The target was stage V sporulation protein AE from Bacillota, or possibly one domain of it.

Target sequence: MAKKRVIVVTDGDGRAKAAARQAARNLGLHYIERSAGTPTLTSGAALAAMAKQAPVEPVIVMFDDHGKKGKGLGERALEEFAADPEIEIVGAVAVASNTKSDRPVTVDESVTKEGEVTGGPVGKSGSPEPPGHKRLEGDTVGILSRLEIPKIVGVGDLGKMDSQDAVEKGALITTRAIREILDEQQM

Starting minibinder sequence: SLEAETRELARLAMRAQGFTPSGEPDDALNDESERLIDELEAKFPDEDEFHDLLFAFVTELKAQ

Co-folded model of the target and the binder:
């Protein structure tokens, strides 16, 4: 059976939800509205079922822990979601935050608040971390390294980043991050 | 009590995220629940205690 291709986003608050919705519209993708909210309360199994019913792919699904430093509800849901044999996670948008995860994630690249692609991580504001920093800090990102995701793109706080990702401006940074995944996967 | 408040917050957050007959998330209710979560978490001496309790109540309510 063909797997349903999914892009995971590690944020879920109201600004992030609006940015993800706008990015999906910009790119002609489907966004699972039931995945928004923080912390994520919908089970991974339920979110997988919704993703498999979506009319197009890849499908955007959000997971968020509301700042919990250890394994939170979002990470639990993502683990269950990823275990579905009919789901293929083709990329992740790893959202930086001030929460220091006990397992920050190595990103393949990041999109800065200026819209530029950089090879290292960014912080919450969407600014590149200083040289020598290799991992992106945030909640919900700790599981990403265990999921064998082929492309992980770092970003700052969705819908924000000094207004550069505002929905009123088209959620351009969120959109660029998802496009980087689409391009890598030739979708 | 903080426990009772956390249980009611779990109900509210679940409704906000679409645990209703319609299945439709409610953006305004999501904004409200996010604010209330921040406020209630601040009353706990340990934020992990709050999150563990919230998780337990959400799990319990899903089983009903």
């Amino acid at each position: 059976m063909a797997k349903k291709r999914v892009i995971v986003v590690t944020d879920g608050d109201g600004r992030a939800k609006a940015a993800a919705r706008q990015a999906a519209r910009n790119l002609g993708l489907h966004y699972i509205e039931r995945s928004a909210g923080t912390p994520t309360l919908t089970s991974g199994a339920a979110l997988a079922a919704m993703a498999k019913q979506a009319p197009v792919e890849p499908v955007i699904v959000m997971f968020d822990d509301h700042g919990k430093k250890g394994k939170g509800l979002g990470e639990r849901a993502l683990e269950e979601f990823a275990a579905d044999p009919e789901i293929e996670i083709v990329g992740a948008v790893a959202v930086a935050s001030n929460t220091k995860s006990d397992r920050p994630v190595t990103v393949d690249e990041s999109v800065t608040k200026e819209g530029e692609v950089t090879g290292g991580p960014v912080g919450k504001s969407g600014s590149p971390e200083p040289p020598g920093h290799k991992r992106l800090e945030g909640d919900t990102v700790g599981i990403l390294s265990r999921l064998e995701i082929p492309k992980i793109v770092g970003v700052g706080d969705l819908g924000k980043m000094d207004s550069q990702d505002a929905v009123e401006k088209g959620a351009l940074i969120t959109t660029r991050a998802i496009r980087e995944i689409l391009d890598e996967q030739q979708m | 009590s903080l426990e009772a408040e956390t249980r009611e917050l779990a109900r509210l957050a679940m409704r906000a995220q679409g645990f209703t007959p319609s299945g439709e998330p409610d953006d305004a209710l999501n904004d409200e629940s996010e604010r209330l979560i921040d406020e209630l978490e601040a009353k706990f001496p340990d934020e992990d205690e709050f999150h563990d309790l919230l998780f337990a109540f959400v799990t319990e309510l899903k089983a009903q």

All structures were computer models, and every effect on binding was predicted from them rather than measured.

The first variant of the binder was Q17L+G18R+F55L. Q17 had packed against target G37 and L41 and hydrogen-bonded to the backbone of P39 and L41. The backbones of Q17 and G18 had bonded to target R34, and F55 had touched target L73. Together, the substitutions greatly hurt predicted binding. No reliable pose emerged. Leucine cannot replace glutamine's side-chain hydrogen bonds, which may have contributed.

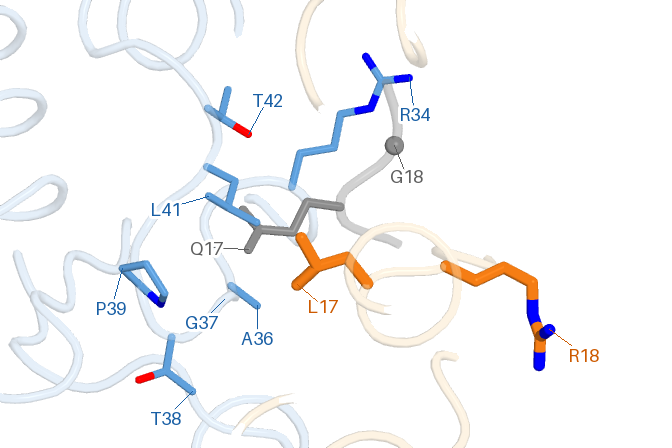
Q17L and G18R near target R34, P39 and L41, with old side chains gray, new ones orange and target residues blue. Dashes in these pictures mark polar contacts in a single prediction; the text counts only contacts that most of the models share.

I37T altered a residue in the binder's second helix that packed against target H66. Predicted binding was on par with that of the current lead, still the starting design, which was retained. Threonine kept the contact, and binder D52 gained a salt bridge to target K68. A smaller branched side chain apparently sufficed here.

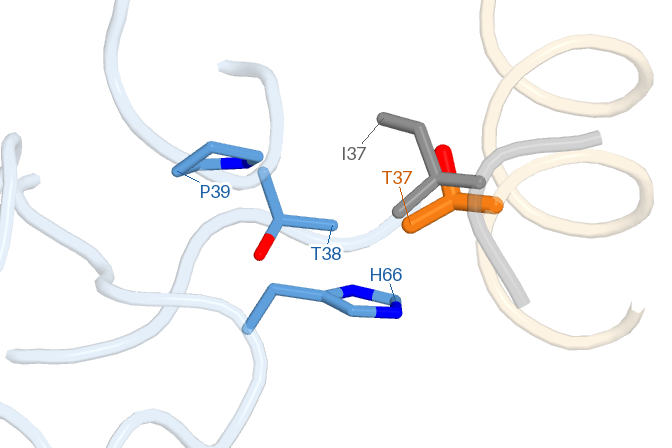
I37T with target T38, P39 and H66.

I37S+D48Y+H51D replaced binder residues that had packed on target H66 (I37), paired with K68 (D48) and lain against both (H51). The modelled interaction lost much of its strength. S37 hydrogen-bonded to target H66 and Y48 touched target G70, but D51 only grazed the target. Binder D38 lost its bond to H66, and D27 its salt bridge to target R21. Removing a charge pair and a packed ring together probably loosened the interface.

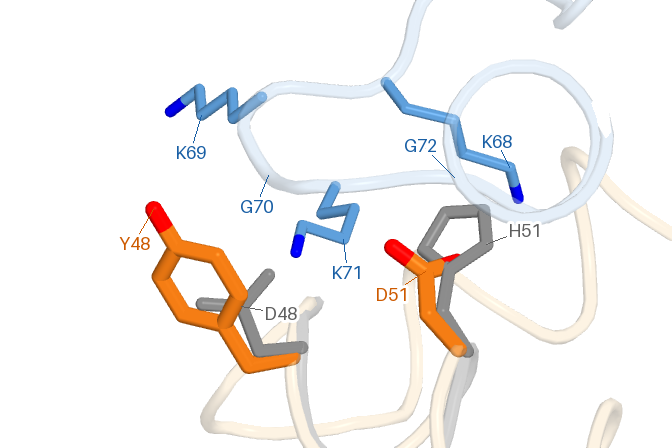
H51D and D48Y near target K68 to G72, with the old binder laid onto the new pose.

In G23W+D27H+E47Y, binder G23 had skimmed target R34, D27 had formed salt bridges with target K17 and R21, and E47 had paired with target K69. The predicted interaction was severely weakened. The binder could not be placed with confidence, plausibly because acids facing basic residues were removed, although tryptophan may also have strained the glycine's loop.

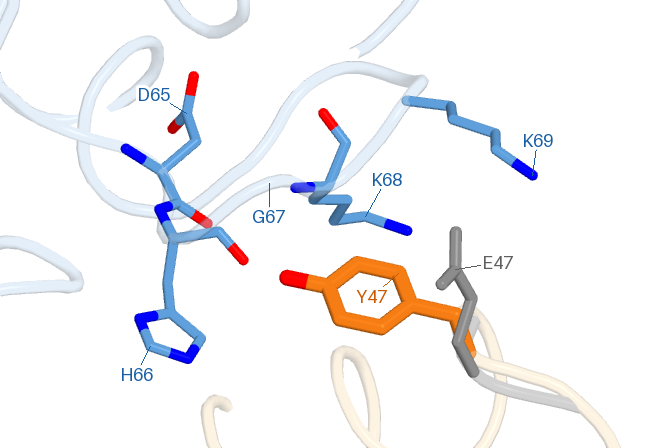
E47Y near target K68 and K69, with the variant laid onto the earlier design's pose.

L54P changed a leucine in the binder's third helix that rested on target P39. This form was predicted to grip the target far less tightly. It had no dependable pose. Proline lacks the backbone NH needed within a helix, so it probably distorted a segment carrying several interface residues.

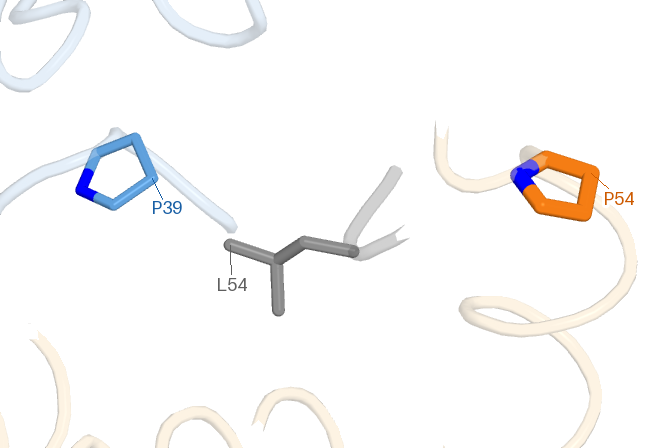
L54P beside target P39, with the variant laid onto the earlier design's pose.

Binding was next evaluated for D38I, at a binder aspartate that hydrogen-bonded to target H66. The substitution was computed to hurt binding badly. I38 made no lasting contact, and packing was lost between binder L54 and target P39 and between binder P25 and target E33. A new salt bridge from binder D52 to target K68 did not compensate. The polar contact had probably helped seat the helix.

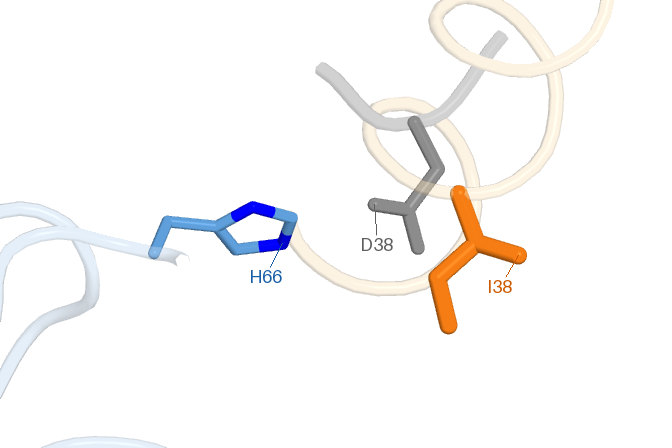
D38I with target H66.

P25A+N30L+E34Q involved binder P25, which packed on target E33 and R34, N30, which brushed target K17 and G37, and E34, which packed on target D13 and T38. Predicted binding was much weaker than that of the current lead. A25 only skimmed R34, Q34 scarcely reached T38, and L30 had no stable partner. Reduced packing was the likely cause, though no single substitution could be blamed.

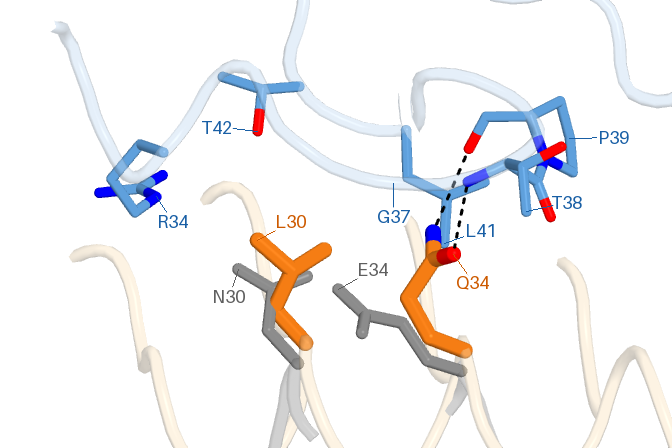
E34Q and N30L near target R34, G37 and T38, with the old binder laid onto the new pose.

H51Q replaced the binder histidine lying against target H66 and K68. The modelled interaction lost considerable strength. Glutamine packed only on K68, and the distant contacts of binder P25 with target E33 and binder D27 with target R21 disappeared. A flexible amide seemed a poor stand-in for a flat ring at this site.

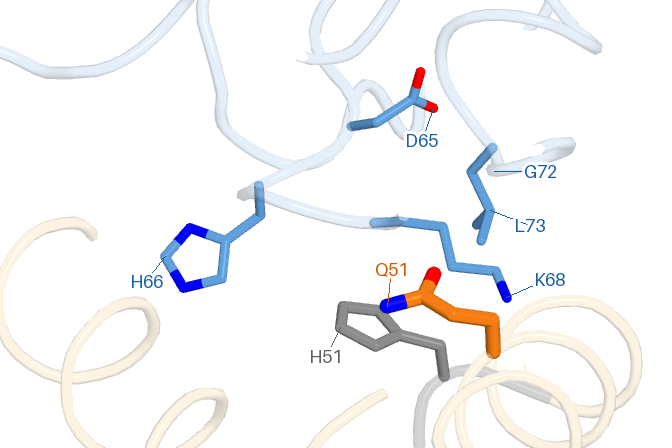
H51Q with target D65, H66 and K68.

A13I+Q17E+D48N changed binder A13, marginally in contact with target L41, Q17, bonded to the backbone of target P39 and L41, and D48, paired with target K68. The predicted interaction was greatly weakened. No credible pose was found. Glutamate cannot donate a hydrogen bond as glutamine does, and asparagine cannot form a salt bridge, so either loss could have mattered.

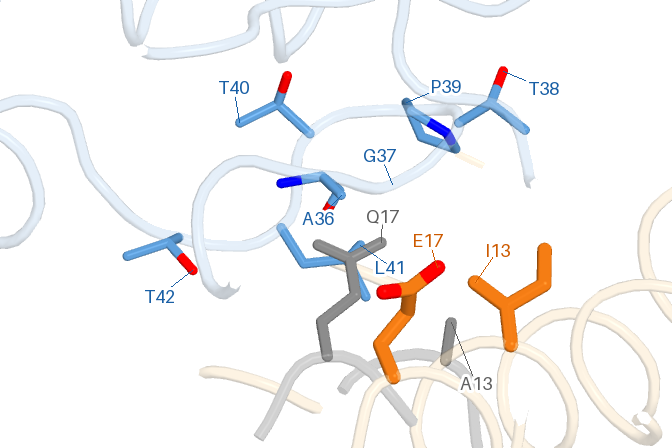
Q17E and A13I near target G37, P39 and L41.

E34Y+D38E+D48W altered the binder acids that had met target D13 and T38 (E34), H66 (D38) and K68 (D48). This form was expected to hold the target much less tightly. Its placement was uncertain, leaving no contacts to interpret. Bulky rings in place of acids may have disrupted both fit and charge pairing.

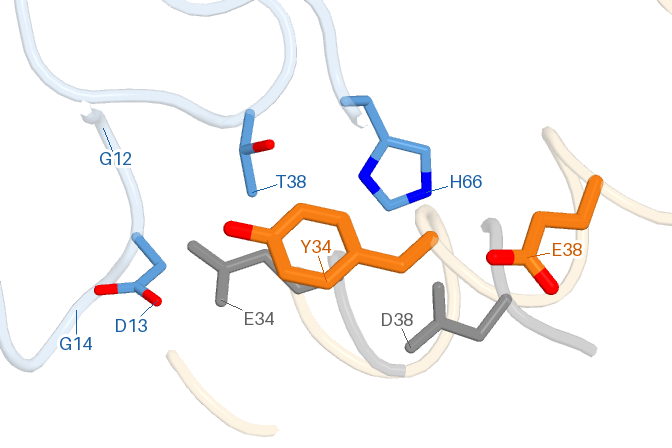
E34Y and D38E near target D13, T38 and H66.

In A13L+N30I+F55Y, binder A13 had lightly touched target L41, N30 had brushed target K17 and G37, and F55 had packed on target L73. The combination neither helped nor hurt predicted binding and was not kept. I30 packed on target K17, A36 and G37, and Y55 on target P39, K68, G72 and L73. L13 remained peripheral, and binder L54 lost P39. The contacts did not explain why broader packing brought no gain.

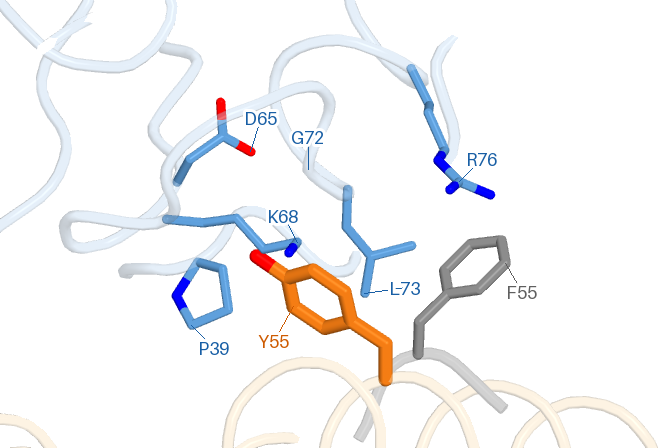
F55Y with target P39, K68, G72 and L73.

I37Q+D52Y+V58W replaced binder I37 on target H66, D52 at the edge of target K68, and V58 on target L41. Predicted binding was weaker than that of the current lead. W58 spread across target P39, L41 and L73, and Q37 hydrogen-bonded to H66, while Y52 found no consistent partner. Binder D48 gained a salt bridge to target K69, but D38 lost its bond to H66 and F19 its packing on target T42. The larger side chains may have shifted the binder at the expense of existing contacts.

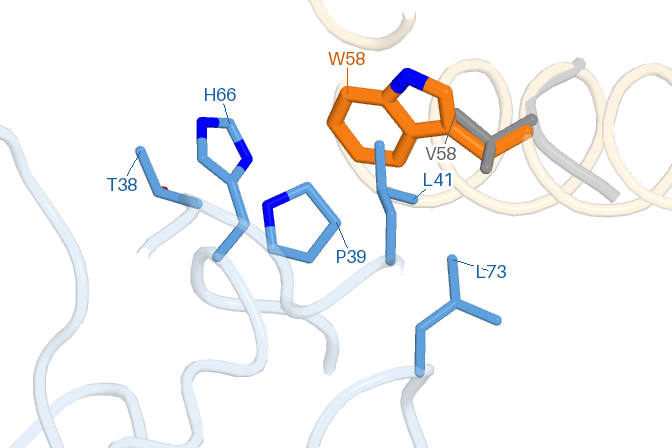
V58W near target P39, L41 and L73, with the old binder laid onto the new pose.

Q17H+V58W+K62N changed binder residues gathered around target L41: Q17 and K62 had bonded to its backbone, and V58 had packed against it. The computed interaction lost a great deal of strength. No trustworthy pose resulted. Histidine and asparagine may have been unable to reach the same backbone groups, particularly with a tryptophan nearby.

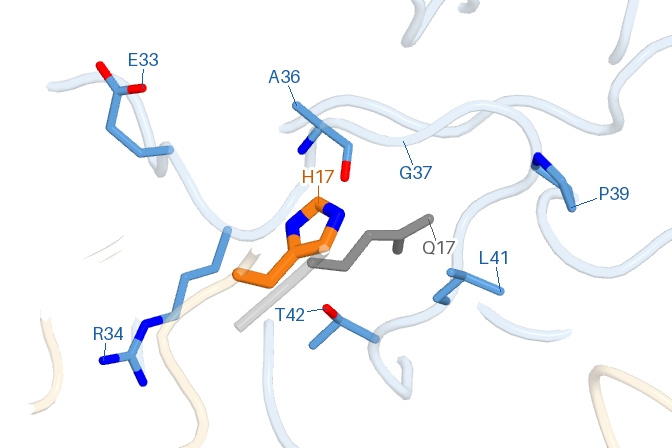
Q17H near target R34, G37, P39 and L41.

H51W again altered the binder residue packed on target H66 and K68. The predicted interaction was strengthened, and this variant became the current lead. Tryptophan kept both contacts and reached target P39, while binder E34 gained packing on H66. This came despite binder D48 losing its salt bridge to K68 and L54 losing P39. Taken with the glutamine and aspartate variants, the result suggested that the site favored a broad aromatic surface.

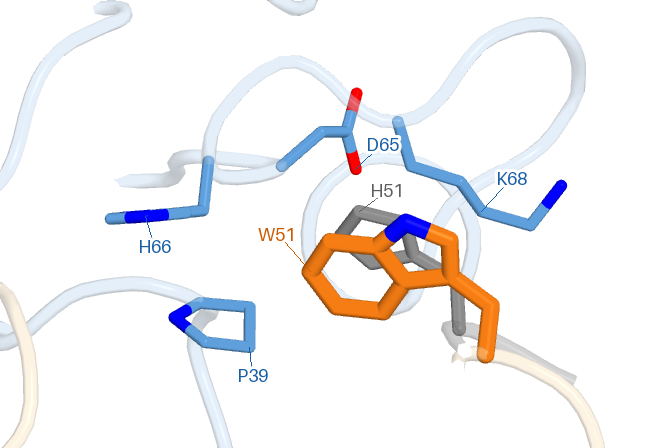
H51W with target P39, H66 and K68.

Q17Y+D27R+I37F was built on the H51W design. Binder Q17 had bonded to the backbone of target P39 and L41, D27 had paired with target R21 while lying near target K17 and E33, and I37 had packed on target H66. This form was predicted to grip far less tightly. No convincing pose was obtained. Arginine may have been repelled by K17 and R21, and tyrosine probably could not reproduce glutamine's bonds.

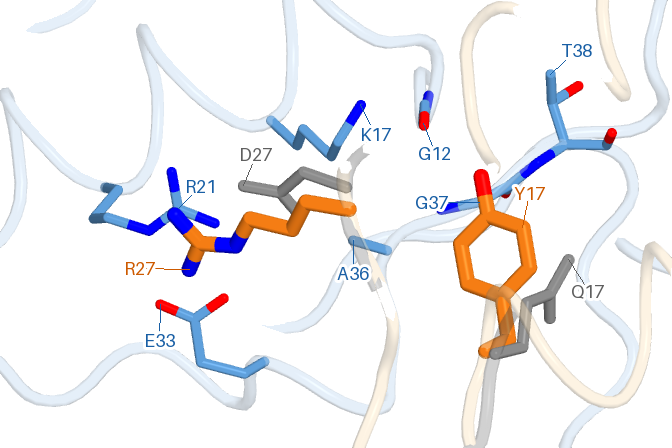
Q17Y and D27R near target K17, R21 and G37, with the variant laid onto the earlier design's pose.

P21E+S33Y+I37L changed binder P21 and S33, neither in regular contact with the target, and I37, which packed on target H66. The set helped predicted binding and joined H51W in the current lead. Y33 packed on target T38 and hydrogen-bonded to its backbone, whereas E21 stayed out of contact and L37 only grazed H66. Salt bridging between binder D27 and target K17 returned, and binder G23 bonded through its backbone to target R34. Tyrosine's reach offered a plausible explanation, but its effect was not isolated.

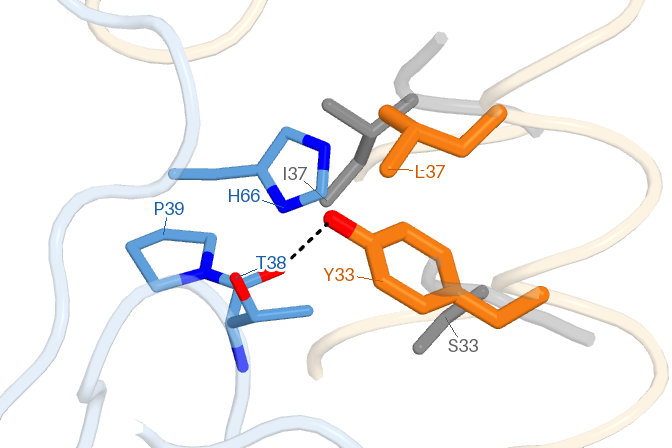
I37L and S33Y with target T38, P39 and H66.

E34M+D48F+F55Y was made on that design. Binder E34 had packed on target T38 and the like-charged D13 and bonded to the G14 backbone, D48 had paired with target K69, and F55 had packed on target P39, D65, K68, G72 and L73. Predicted binding was far weaker than that of the current lead. M34 lost contact, F48 touched K69 without a charge pair, and binder W51 lost target G67 and K68. Y55 hydrogen-bonded to D65. Because F55Y had appeared in a neutral variant, removal of the acids seemed the likelier cause.

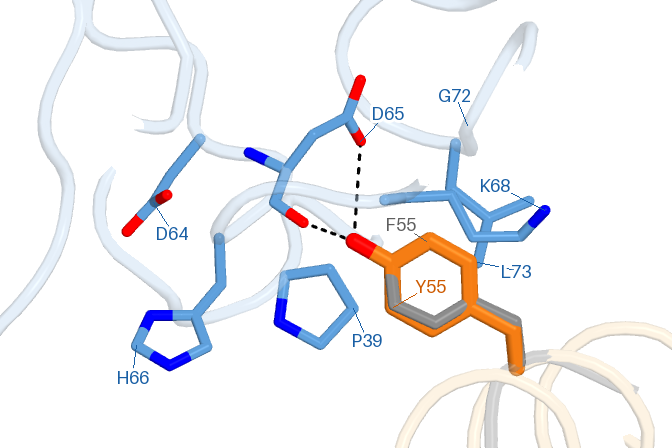
F55Y with target P39, D65, K68 and G72.

The best design overall was P21E+S33Y+I37L+H51W, which had a confidently modelled interface and was predicted to bind far better than the starting design.

Final sequence: SLEAETRELARLAMRAQGFTESGEPDDALNDEYERLLDELEAKFPDEDEFWDLLFAFVTELKAQ

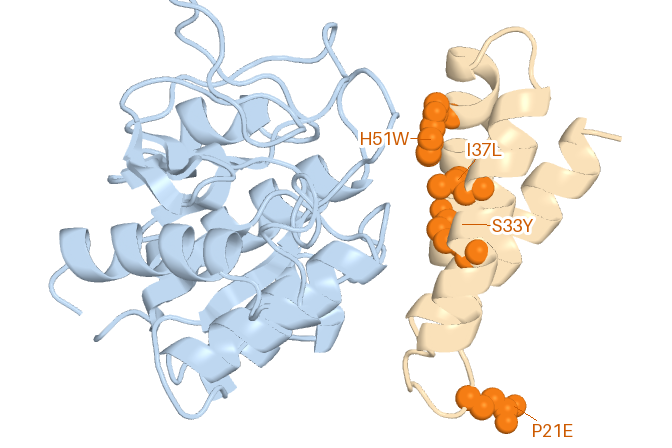
The final complex, with the target pale blue, the binder pale orange and side chains differing from the start as orange spheres.

Overall, the predictions favored a binder that engaged the target's G37 to L41 loop and its H66 to L73 stretch together. At the loop, binder Q17 and K62 supplied hydrogen bonds to the target backbone, F19 and V58 gave nonpolar packing on L41, and Y33 offered a ring and a hydrogen bond to T38. At the other stretch, aromatic side chains were favored at binder positions 51 and 55, with the clearest support for tryptophan at 51. Acids suited the basic surroundings, with binder D27 facing target K17 and R21, D48 facing K69 and D52 facing K68. Binder E34 also appeared worth keeping despite its proximity to target D13, while position 37 tolerated threonine or leucine.

The predictions argued against proline at binder position 54, glutamine at 51 and isoleucine in place of D38, although the D38 bond to target H66 was not seen in the final model. Every variant replacing binder Q17, D27, E34 or D48 also fared much worse, but each carried other substitutions, so those preferences remained inferences.